Reading a nanobody interface with a bacterial NIPSNAP protein

The starting design is a 124-residue nanobody that rests all three CDR loops against its target, a bacterial NIPSNAP domain-containing protein. All structures and binding effects here are computed, and none has been tested experimentally.

Target: MSIVELRQYTLRPGARETLIGLFEREFVVGQHAVGITVGGRFRDLDDPDRFVWLRAFPDMAHRRRALEAFYTGPVWRKYRDAANATMVDSDDVLLLRGPCFDAEPGTREVVATICRPSDAAAFDAYAARHLRSGHALHRTEHAANDYPLLPVRTGQDVRVWFGPAEPPPWPIQRLRLEPVTT

Starting nanobody: QVQLVESGGGLVQPGGSLRLSCAASGFTFSDYAMGWFRQDPGKEREFVAALSWLGDKTAYADSVKGRFTISRDNAKNTLYLQMNNPKPEDTAVYYCARSWGSIYYIRPEDVDYWGQGTQVTVSS

Here is the predicted structure of the unmutated complex.
């Protein structure tokens, strides 16, 4: 189990491929170099201006140090203006506990499901019946955000998984995602 | 348990102003995106304005940009819509809305709680 950020960016119209190109050339390697594991990167198939991606850290303390290293480091300093020029909103971030998900090579579409269960026991019963390890189940990490320069959503208690399953009783978002890598 | 109660609707003259309020209770107000929708008789609910959960991003329908301003007061758990220079086509029932996630491309099915609505009538 690791700390995972699920990040949903809203980009300026027409700018999604510009950000994806920059991200794949520079930010994947740059983040790996400071100990961040970059997971899946996705186009939203229903929103042409949304880019969805994951990154993972061993724990909250490692997250704080790695984020500081990346965002004060040379890759971010060199490319931050170009990245920020593509963005309308980069603050839709869920802080989760779970595995660092990426789709298998050749996957054309993955569905991400976010739900807000009425209680934990009801969710555990749903998950025992309908979810398997391949779904990469995540839950909200409730620890305080110790890197506040990058906001994360607070006051939420959600579950997130990838791949098909029986629809849950408490869905709040369903994302149809196309992996950006080939 | 979640309640959204609109007030401040009524009759307004073109070129005047009106301020709508939405009192929120039953949830932590600052954890959600909030917005306003409106509905003419016989039509679907139409997006008017939204404000991100951090309160720093806004979105407006093109028909109201420059005339309407969305804001909120977290201490009072109240969302506002300031309607300046209203036009007859702004006549509608206005609904307060709570939403998850992004304020961009927000649709009525993305709203998880609605208020009961307040009538705004702009005289012709």
């Amino acid at each position: 189990m690791s700390i995972v950020e699920l990040r949903q960016y809203t980009l300026r119209p027409g700018a999604r491929e510009t950000l994806i190109g920059l991200f794949e050339r520079e930010f994947v390697v740059g983040q790996h170099a400071v100990g961040i594991t970059v997971g899946g990167r996705f186009r939203d198939l229903d929103d042409p201006d949304r880019f969805v991606w994951l990154r993972a850290f061993p724990d909250m303390a490692h997250r704080r140090r790695a984020l500081e290293a990346f965002y004060t480091g040379p890759v971010w300093r060199k490319y931050r203006d170009a990245a920020n020029a593509t963005m309308v909103d980069s603050d839709d971030v869920l802080l989760l506990r779970g595995p660092c998900f990426d789709a298998e090579p050749g996957t054309r579409e993955v569905v991400a499901t976010i739900c807000r269960p009425s209680d934990a026991a009801a969710f555990d019963a749903y998950a025992a019946r309908h979810l398997r390890s391949g779904h990469a189940l995540h839950r909200t990490e409730h620890a305080a955000n110790d890197y506040p320069l990058l906001p994360v959503r607070t006051g939420q208690d959600v579950r997130v998984w990838f791949g098909p399953a029986e629809p849950p009783p408490w869905p709040i978002q369903r994302l149809r995602l196309e992996p950006v890598t080939t | 348990q979640v309640q959204l109660v609109e007030s401040g609707g009524g009759l307004v003259q073109p070129g005047g102003s009106l301020r709508l309020s939405c009192a929120a209770s039953g949830f932590t107000f600052s954890d959600y995106a909030m917005g306003w929708f409106r509905q003419d008789p016989g039509k679907e609910r139409e997006f008017v304005a939204a404000l991100s959960w951090l309160g720093d991003k806004t979105a407006y329908a093109d028909s109201v940009k420059g005339r309407f301003t969305i804001s909120r007061d977290n201490a009072k758990n109240t969302l506002y819509l300031q309607m300046n220079n209203p036009k007859p086509e702004d006549t509608a029932v206005y609904y307060c809305a709570r939403s998850w996630g992004s304020i961009y491309y927000i649709r009525p099915e993305d709203v998880d709680y609605w208020g009961q609505g307040t009538q705004v009538t702009v005289s012709s």

Numbering runs sequentially along each chain, without an antibody scheme. In CDR1, D31 hydrogen-bonds to target T154 and Q156. In CDR2, W53 lies against the target's P151–R153 loop, while L54, D56 and K57 gather around target D91. In CDR3, W100 nestles among target L94, I114, R153, Q156, V158, I172 and Q173, Y104 covers target T10, V88 and D89, and Y105 meets target D47 and D49.

Every mutation is in the nanobody, and each mutant is compared with the template, the best design up to that point.

Problem. Which way does predicted affinity move with Y32D and W53N?

Solution. Sharply downward. Y32 only grazes the target, but W53 covers target P151, V152 and R153, and asparagine offers much less surface. That loss may matter, though the mutant has no reliable pose and the two mutations cannot be separated.

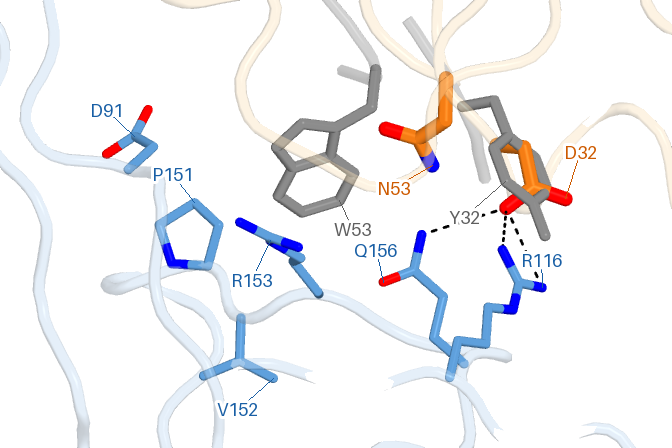
Y32D and W53N near target R116, P151, V152 and R153, with old side chains gray, new ones orange and target residues blue. The close-ups each come from a single predicted structure, whose polar contacts are dashed; a bond that most other predictions lack is treated as absent in the text.

Problem. What is the computed binding verdict on W53M with W100Q?

Solution. Strongly unfavorable. Both tryptophans give way to flexible chains, and no dependable pose emerges. Glutamine is probably a poor substitute for a ring among target L94, I114 and V158, but W53M may share the blame.

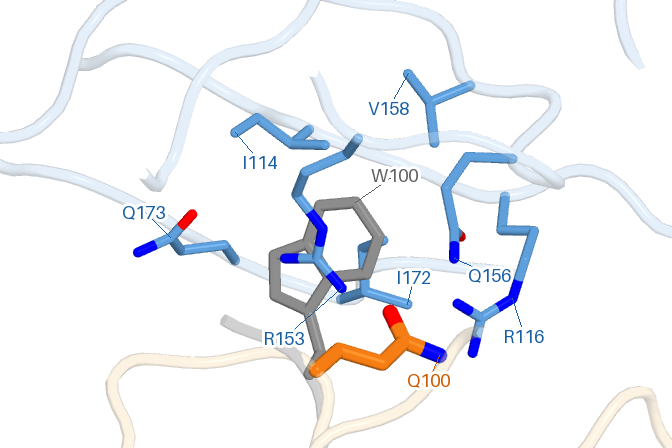
W100Q, overlaid on the template's pose, near target I114, R153, V158 and I172.

Problem. Is the D31V, S102Y mutant predicted to outperform the template?

Solution. No, it falls far short, with no trustworthy pose. Valine cannot make the side-chain hydrogen bond from D31 to target T154, and tyrosine may crowd the spot where S102 skims target T10, R50 and D92.

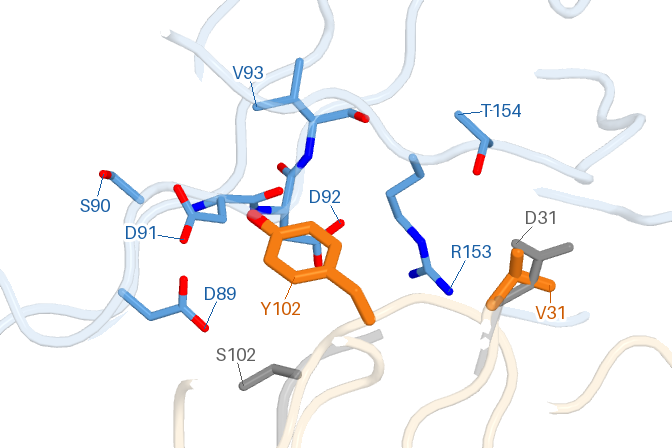
D31V and S102Y, overlaid on the template's pose, near target D91, D92, R153 and T154.

Problem. In which direction does Y105H take modeled affinity?

Solution. Sharply upward. Tyrosine lies against target D47 and D49 and hydrogen-bonds to D49. Histidine keeps touching D49 but bonds to D47, and W100 gains a backbone hydrogen bond to target R153. A smaller polar side chain may fit this acidic loop better and let CDR3 settle. Y105H enters the template.

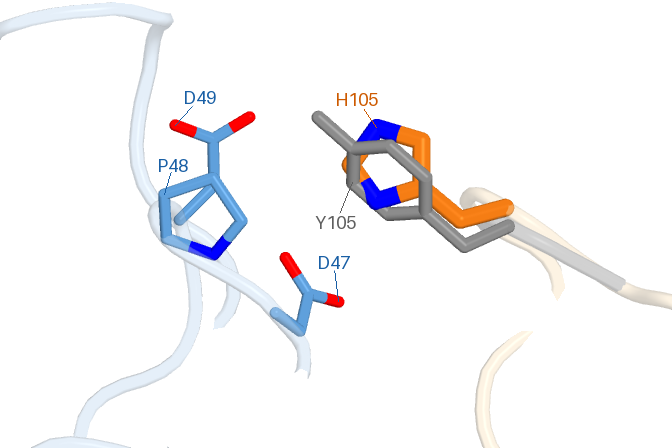
Y105H beside target D47, P48 and D49.

Problem. What is the predicted verdict on G101L with Y104L?

Solution. Unfavorable: weaker binding. L101 reaches target Q173, but L104 only brushes target V88, where tyrosine also covers T10 and D89. W100 shifts too, trading target L94, R153 and Q156 for R116 and P171. The new contacts apparently do not repay the losses.

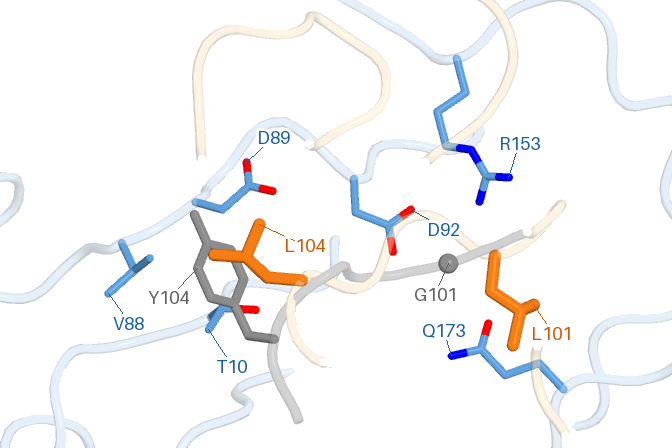
G101L and Y104L near target T10, V88, D89 and Q173.

Problem. Does D31Y with Y104H beat the template in predicted binding?

Solution. No, it does far worse. The mutations replace the aspartate bonded to target T154 and shrink the ring over target T10, V88 and D89. Without a credible pose, neither can be singled out.

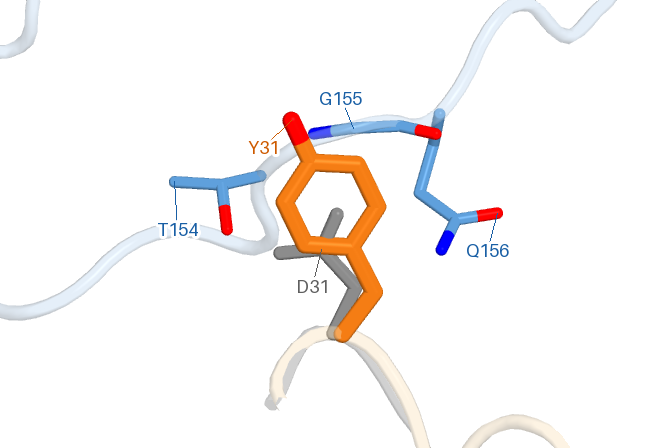
D31Y, overlaid on the template's pose, beside target T154, G155 and Q156.

Problem. Where does computed affinity go with D56N and H105R?

Solution. Upward. N56 removes a negative charge close to target D91. Where histidine has a hydrogen bond to target D47, R105 forms salt bridges with both D47 and D49 and touches P48. Both changes suit an acidic surface, so either could account for the gain. Both are carried forward.

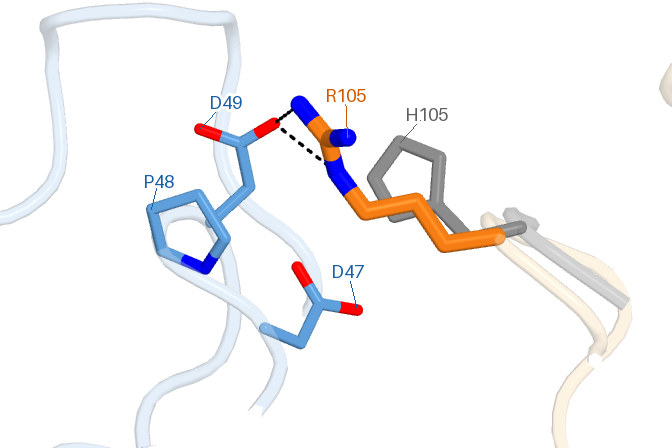
H105R beside target D47, P48 and D49.

Problem. How does the predicted binding verdict fall on N56S with D110F?

Solution. Strongly unfavorable. Serine, like asparagine, hardly meets target D91, while F110 leans on target Q173, which aspartate only skims. Meanwhile Y104 loses target V88, and R105 loses its salt bridge to target D47. The added bulk or lost charge at 110 may unsettle CDR3, though N56S could contribute.

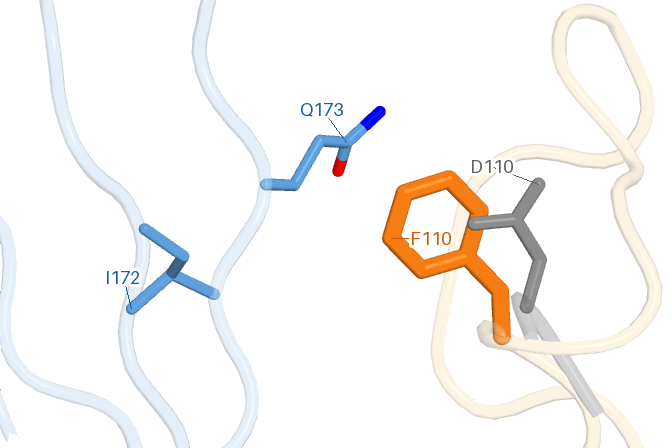
D110F near target I172 and Q173, with the earlier binder laid onto the new pose.

Problem. Is G101S with D110N expected to outperform the template?

Solution. No, it underperforms badly and has no reliable pose. G101 and D110 make only glancing contacts, so these do not explain the drop. Either residue may help shape CDR3.

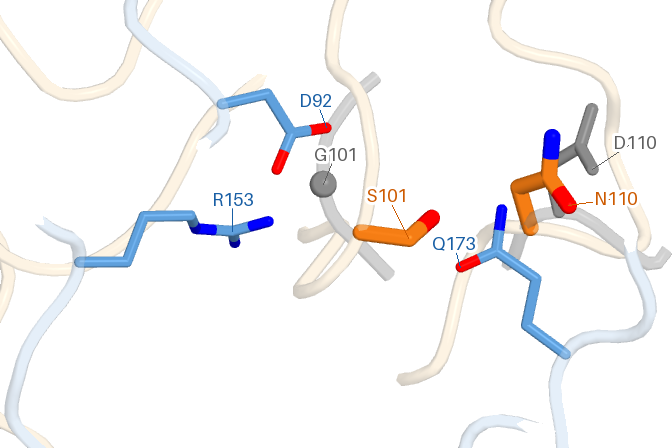
G101S and D110N near target D92, R153 and Q173.

Problem. Which way do R98K and G101S move predicted affinity?

Solution. Steeply downward, again without a dependable pose. Lysine keeps the positive charge that R98 holds near target R116. G101S is shared with the previous mutant, which suggests the loop needs glycine's backbone freedom, but it is never tested alone.

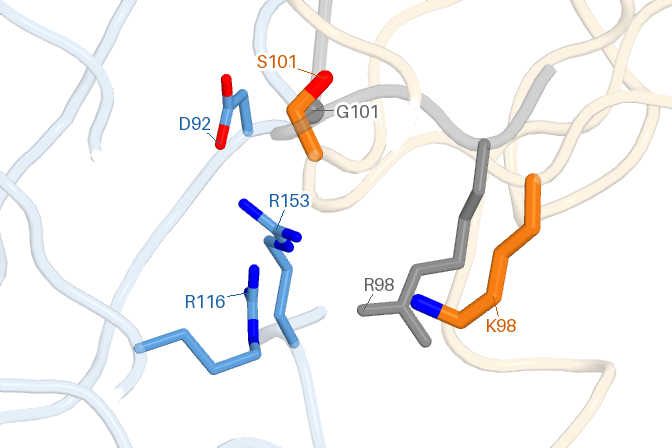
R98K and G101S near target D92, R116 and R153.

Problem. What is the modeled binding verdict on Y104L alone?

Solution. Strongly unfavorable. In this template, tyrosine covers target T10, V88 and D89 and hydrogen-bonds to D89. Leucine keeps only V88, and S102 loses a hydrogen bond to target R50. This single mutation shows that the tyrosine matters, probably for both its broad ring and its hydroxyl.

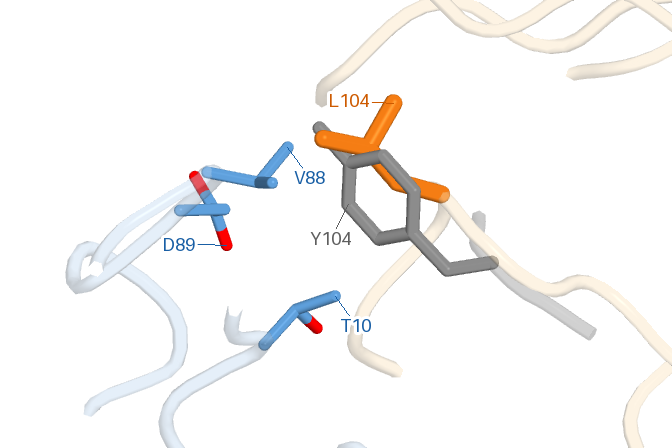
Y104L beside target T10, V88 and D89.

Problem. Does the F29L, S102N mutant outperform the template in computed binding?

Solution. Yes, it outperforms. Position 29 has no lasting target contact either way, and N102 rests against target R50 where serine hydrogen-bonds to it. Elsewhere Y32 settles on target R116, D31 gains a backbone bond to target Q156 and W100 regains target L94, although R105 loses its bridge to target D49. The gain may come from reseated loops, and neither mutation can take sole credit. Both join the template.

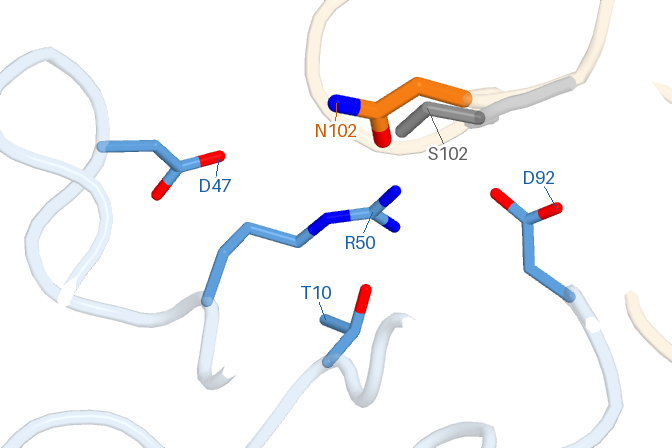
S102N near target T10, D47, R50 and D92.

Problem. In which direction does predicted affinity move with N102L?

Solution. Sharply downward. Leucine still touches target R50, but Y104 loses its hydrogen bond to target D89 and R105 its packing against target D47. A nonpolar side chain seems to suit this charged neighborhood less than asparagine does, and its neighbors pay.

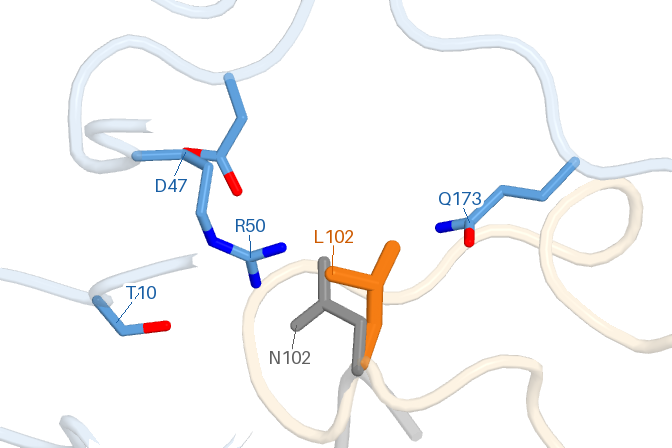
N102L near target T10, D47, R50 and Q173.

Problem. What is the expected binding verdict on D31W with Y104S?

Solution. Strongly unfavorable. W31 still lies against target T154 and G155 and adds a backbone bond to R153, but lacks aspartate's hydrogen bond to T154. S104 keeps only target T10, giving up V88 and D89. Given the Y104L result, losing the tyrosine is plausibly a large part of the cost.

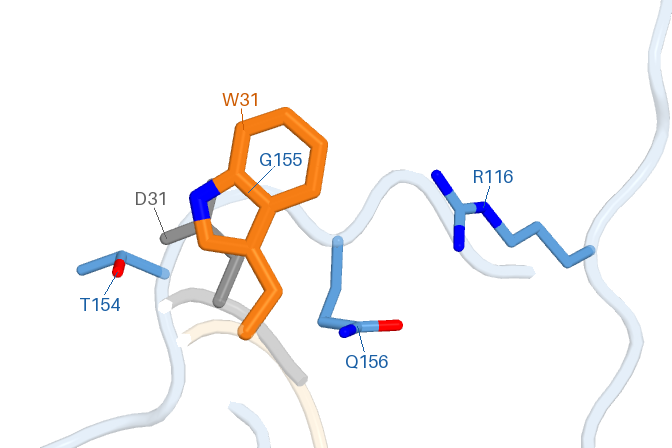
D31W near target R116, T154, G155 and Q156.

Problem. Is D31S with L54F predicted to bind better than the template?

Solution. No, it binds far worse in the model. S31 keeps the backbone bond to target Q156 but lets go of T154 and G155. F54 holds target P151 but loses D91, and neighboring W53 loses a hydrogen bond to that residue's backbone. Both CDR1 and CDR2 appear to loosen.

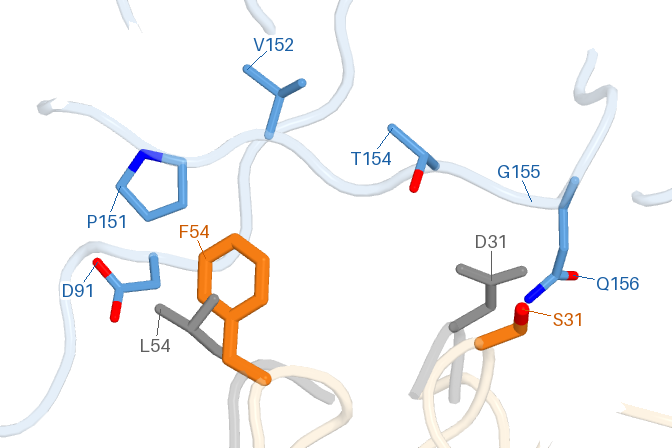
D31S and L54F near target D91, P151, T154 and Q156.

Problem. Where does modeled affinity go with W100F and R105N?

Solution. Nowhere; it stays about level. Phenylalanine keeps most of tryptophan's contacts, losing only target V158 and the hydrogen bond to Q173. N105 gives up the salt bridge and just grazes target D47. Either these losses are cheap or the mutations offset each other. The template stands.

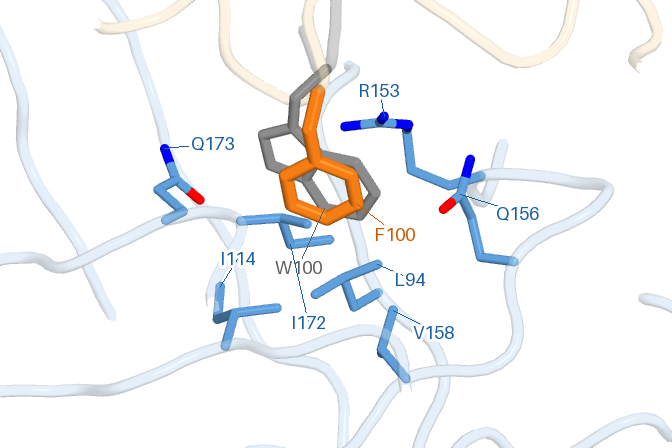
W100F among target L94, I114, V158, I172 and Q173.

Problem. What is the predicted binding verdict on W100F alone?

Solution. Indifferent: no real change, and the template is kept. The same two contacts disappear, so aromatic packing seems to matter more here than the bond to target Q173. Since the result is similar with or without R105N, the arginine's salt bridge also looks dispensable in this setting.

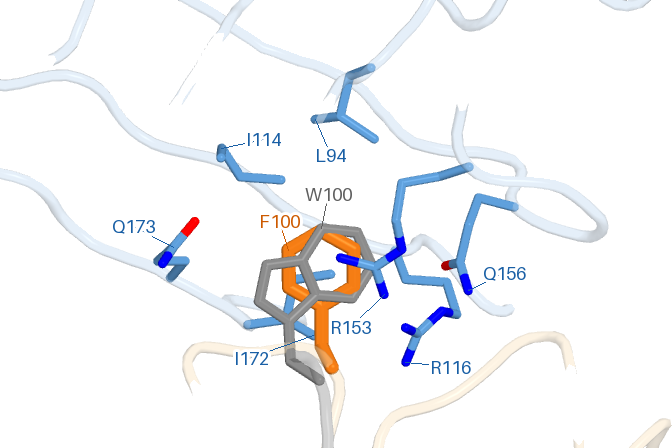
W100F among target L94, I114, R153, I172 and Q173.

The best design overall carries F29L, D56N, S102N and Y105R, the last reached by way of histidine. It has a confidently modeled interface and is predicted to bind far better than the start.

Final nanobody: QVQLVESGGGLVQPGGSLRLSCAASGFTLSDYAMGWFRQDPGKEREFVAALSWLGNKTAYADSVKGRFTISRDNAKNTLYLQMNNPKPEDTAVYYCARSWGNIYRIRPEDVDYWGQGTQVTVSS

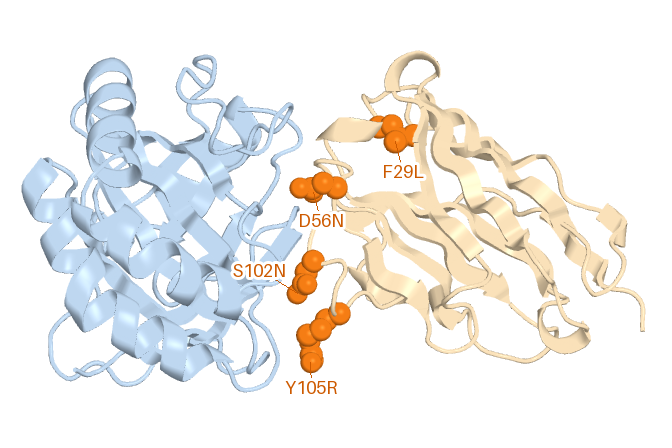
The final complex, with the target pale blue, the nanobody pale orange and side chains that differ from the start as orange spheres.

The predictions favor a nanobody anchored by aromatic rings. Position 100 takes tryptophan or phenylalanine against target L94, I114 and I172, and position 104 wants tyrosine across target T10, V88 and D89. W53 and L54 on the target's P151 loop and D31 at target T154 look worth keeping, although they are only ever changed alongside other residues.

Around those anchors, the predictions favor polar side chains: asparagine at 102 against target R50, and a neutral asparagine at 56, which hydrogen-bonds to target D91 in the final model. At 105, facing target D47, histidine beats tyrosine, and arginine and asparagine both serve. They argue against leucine at 102 or 104 and, less firmly, against replacing G101 or D110, which touch little of the target but may hold CDR3 in shape.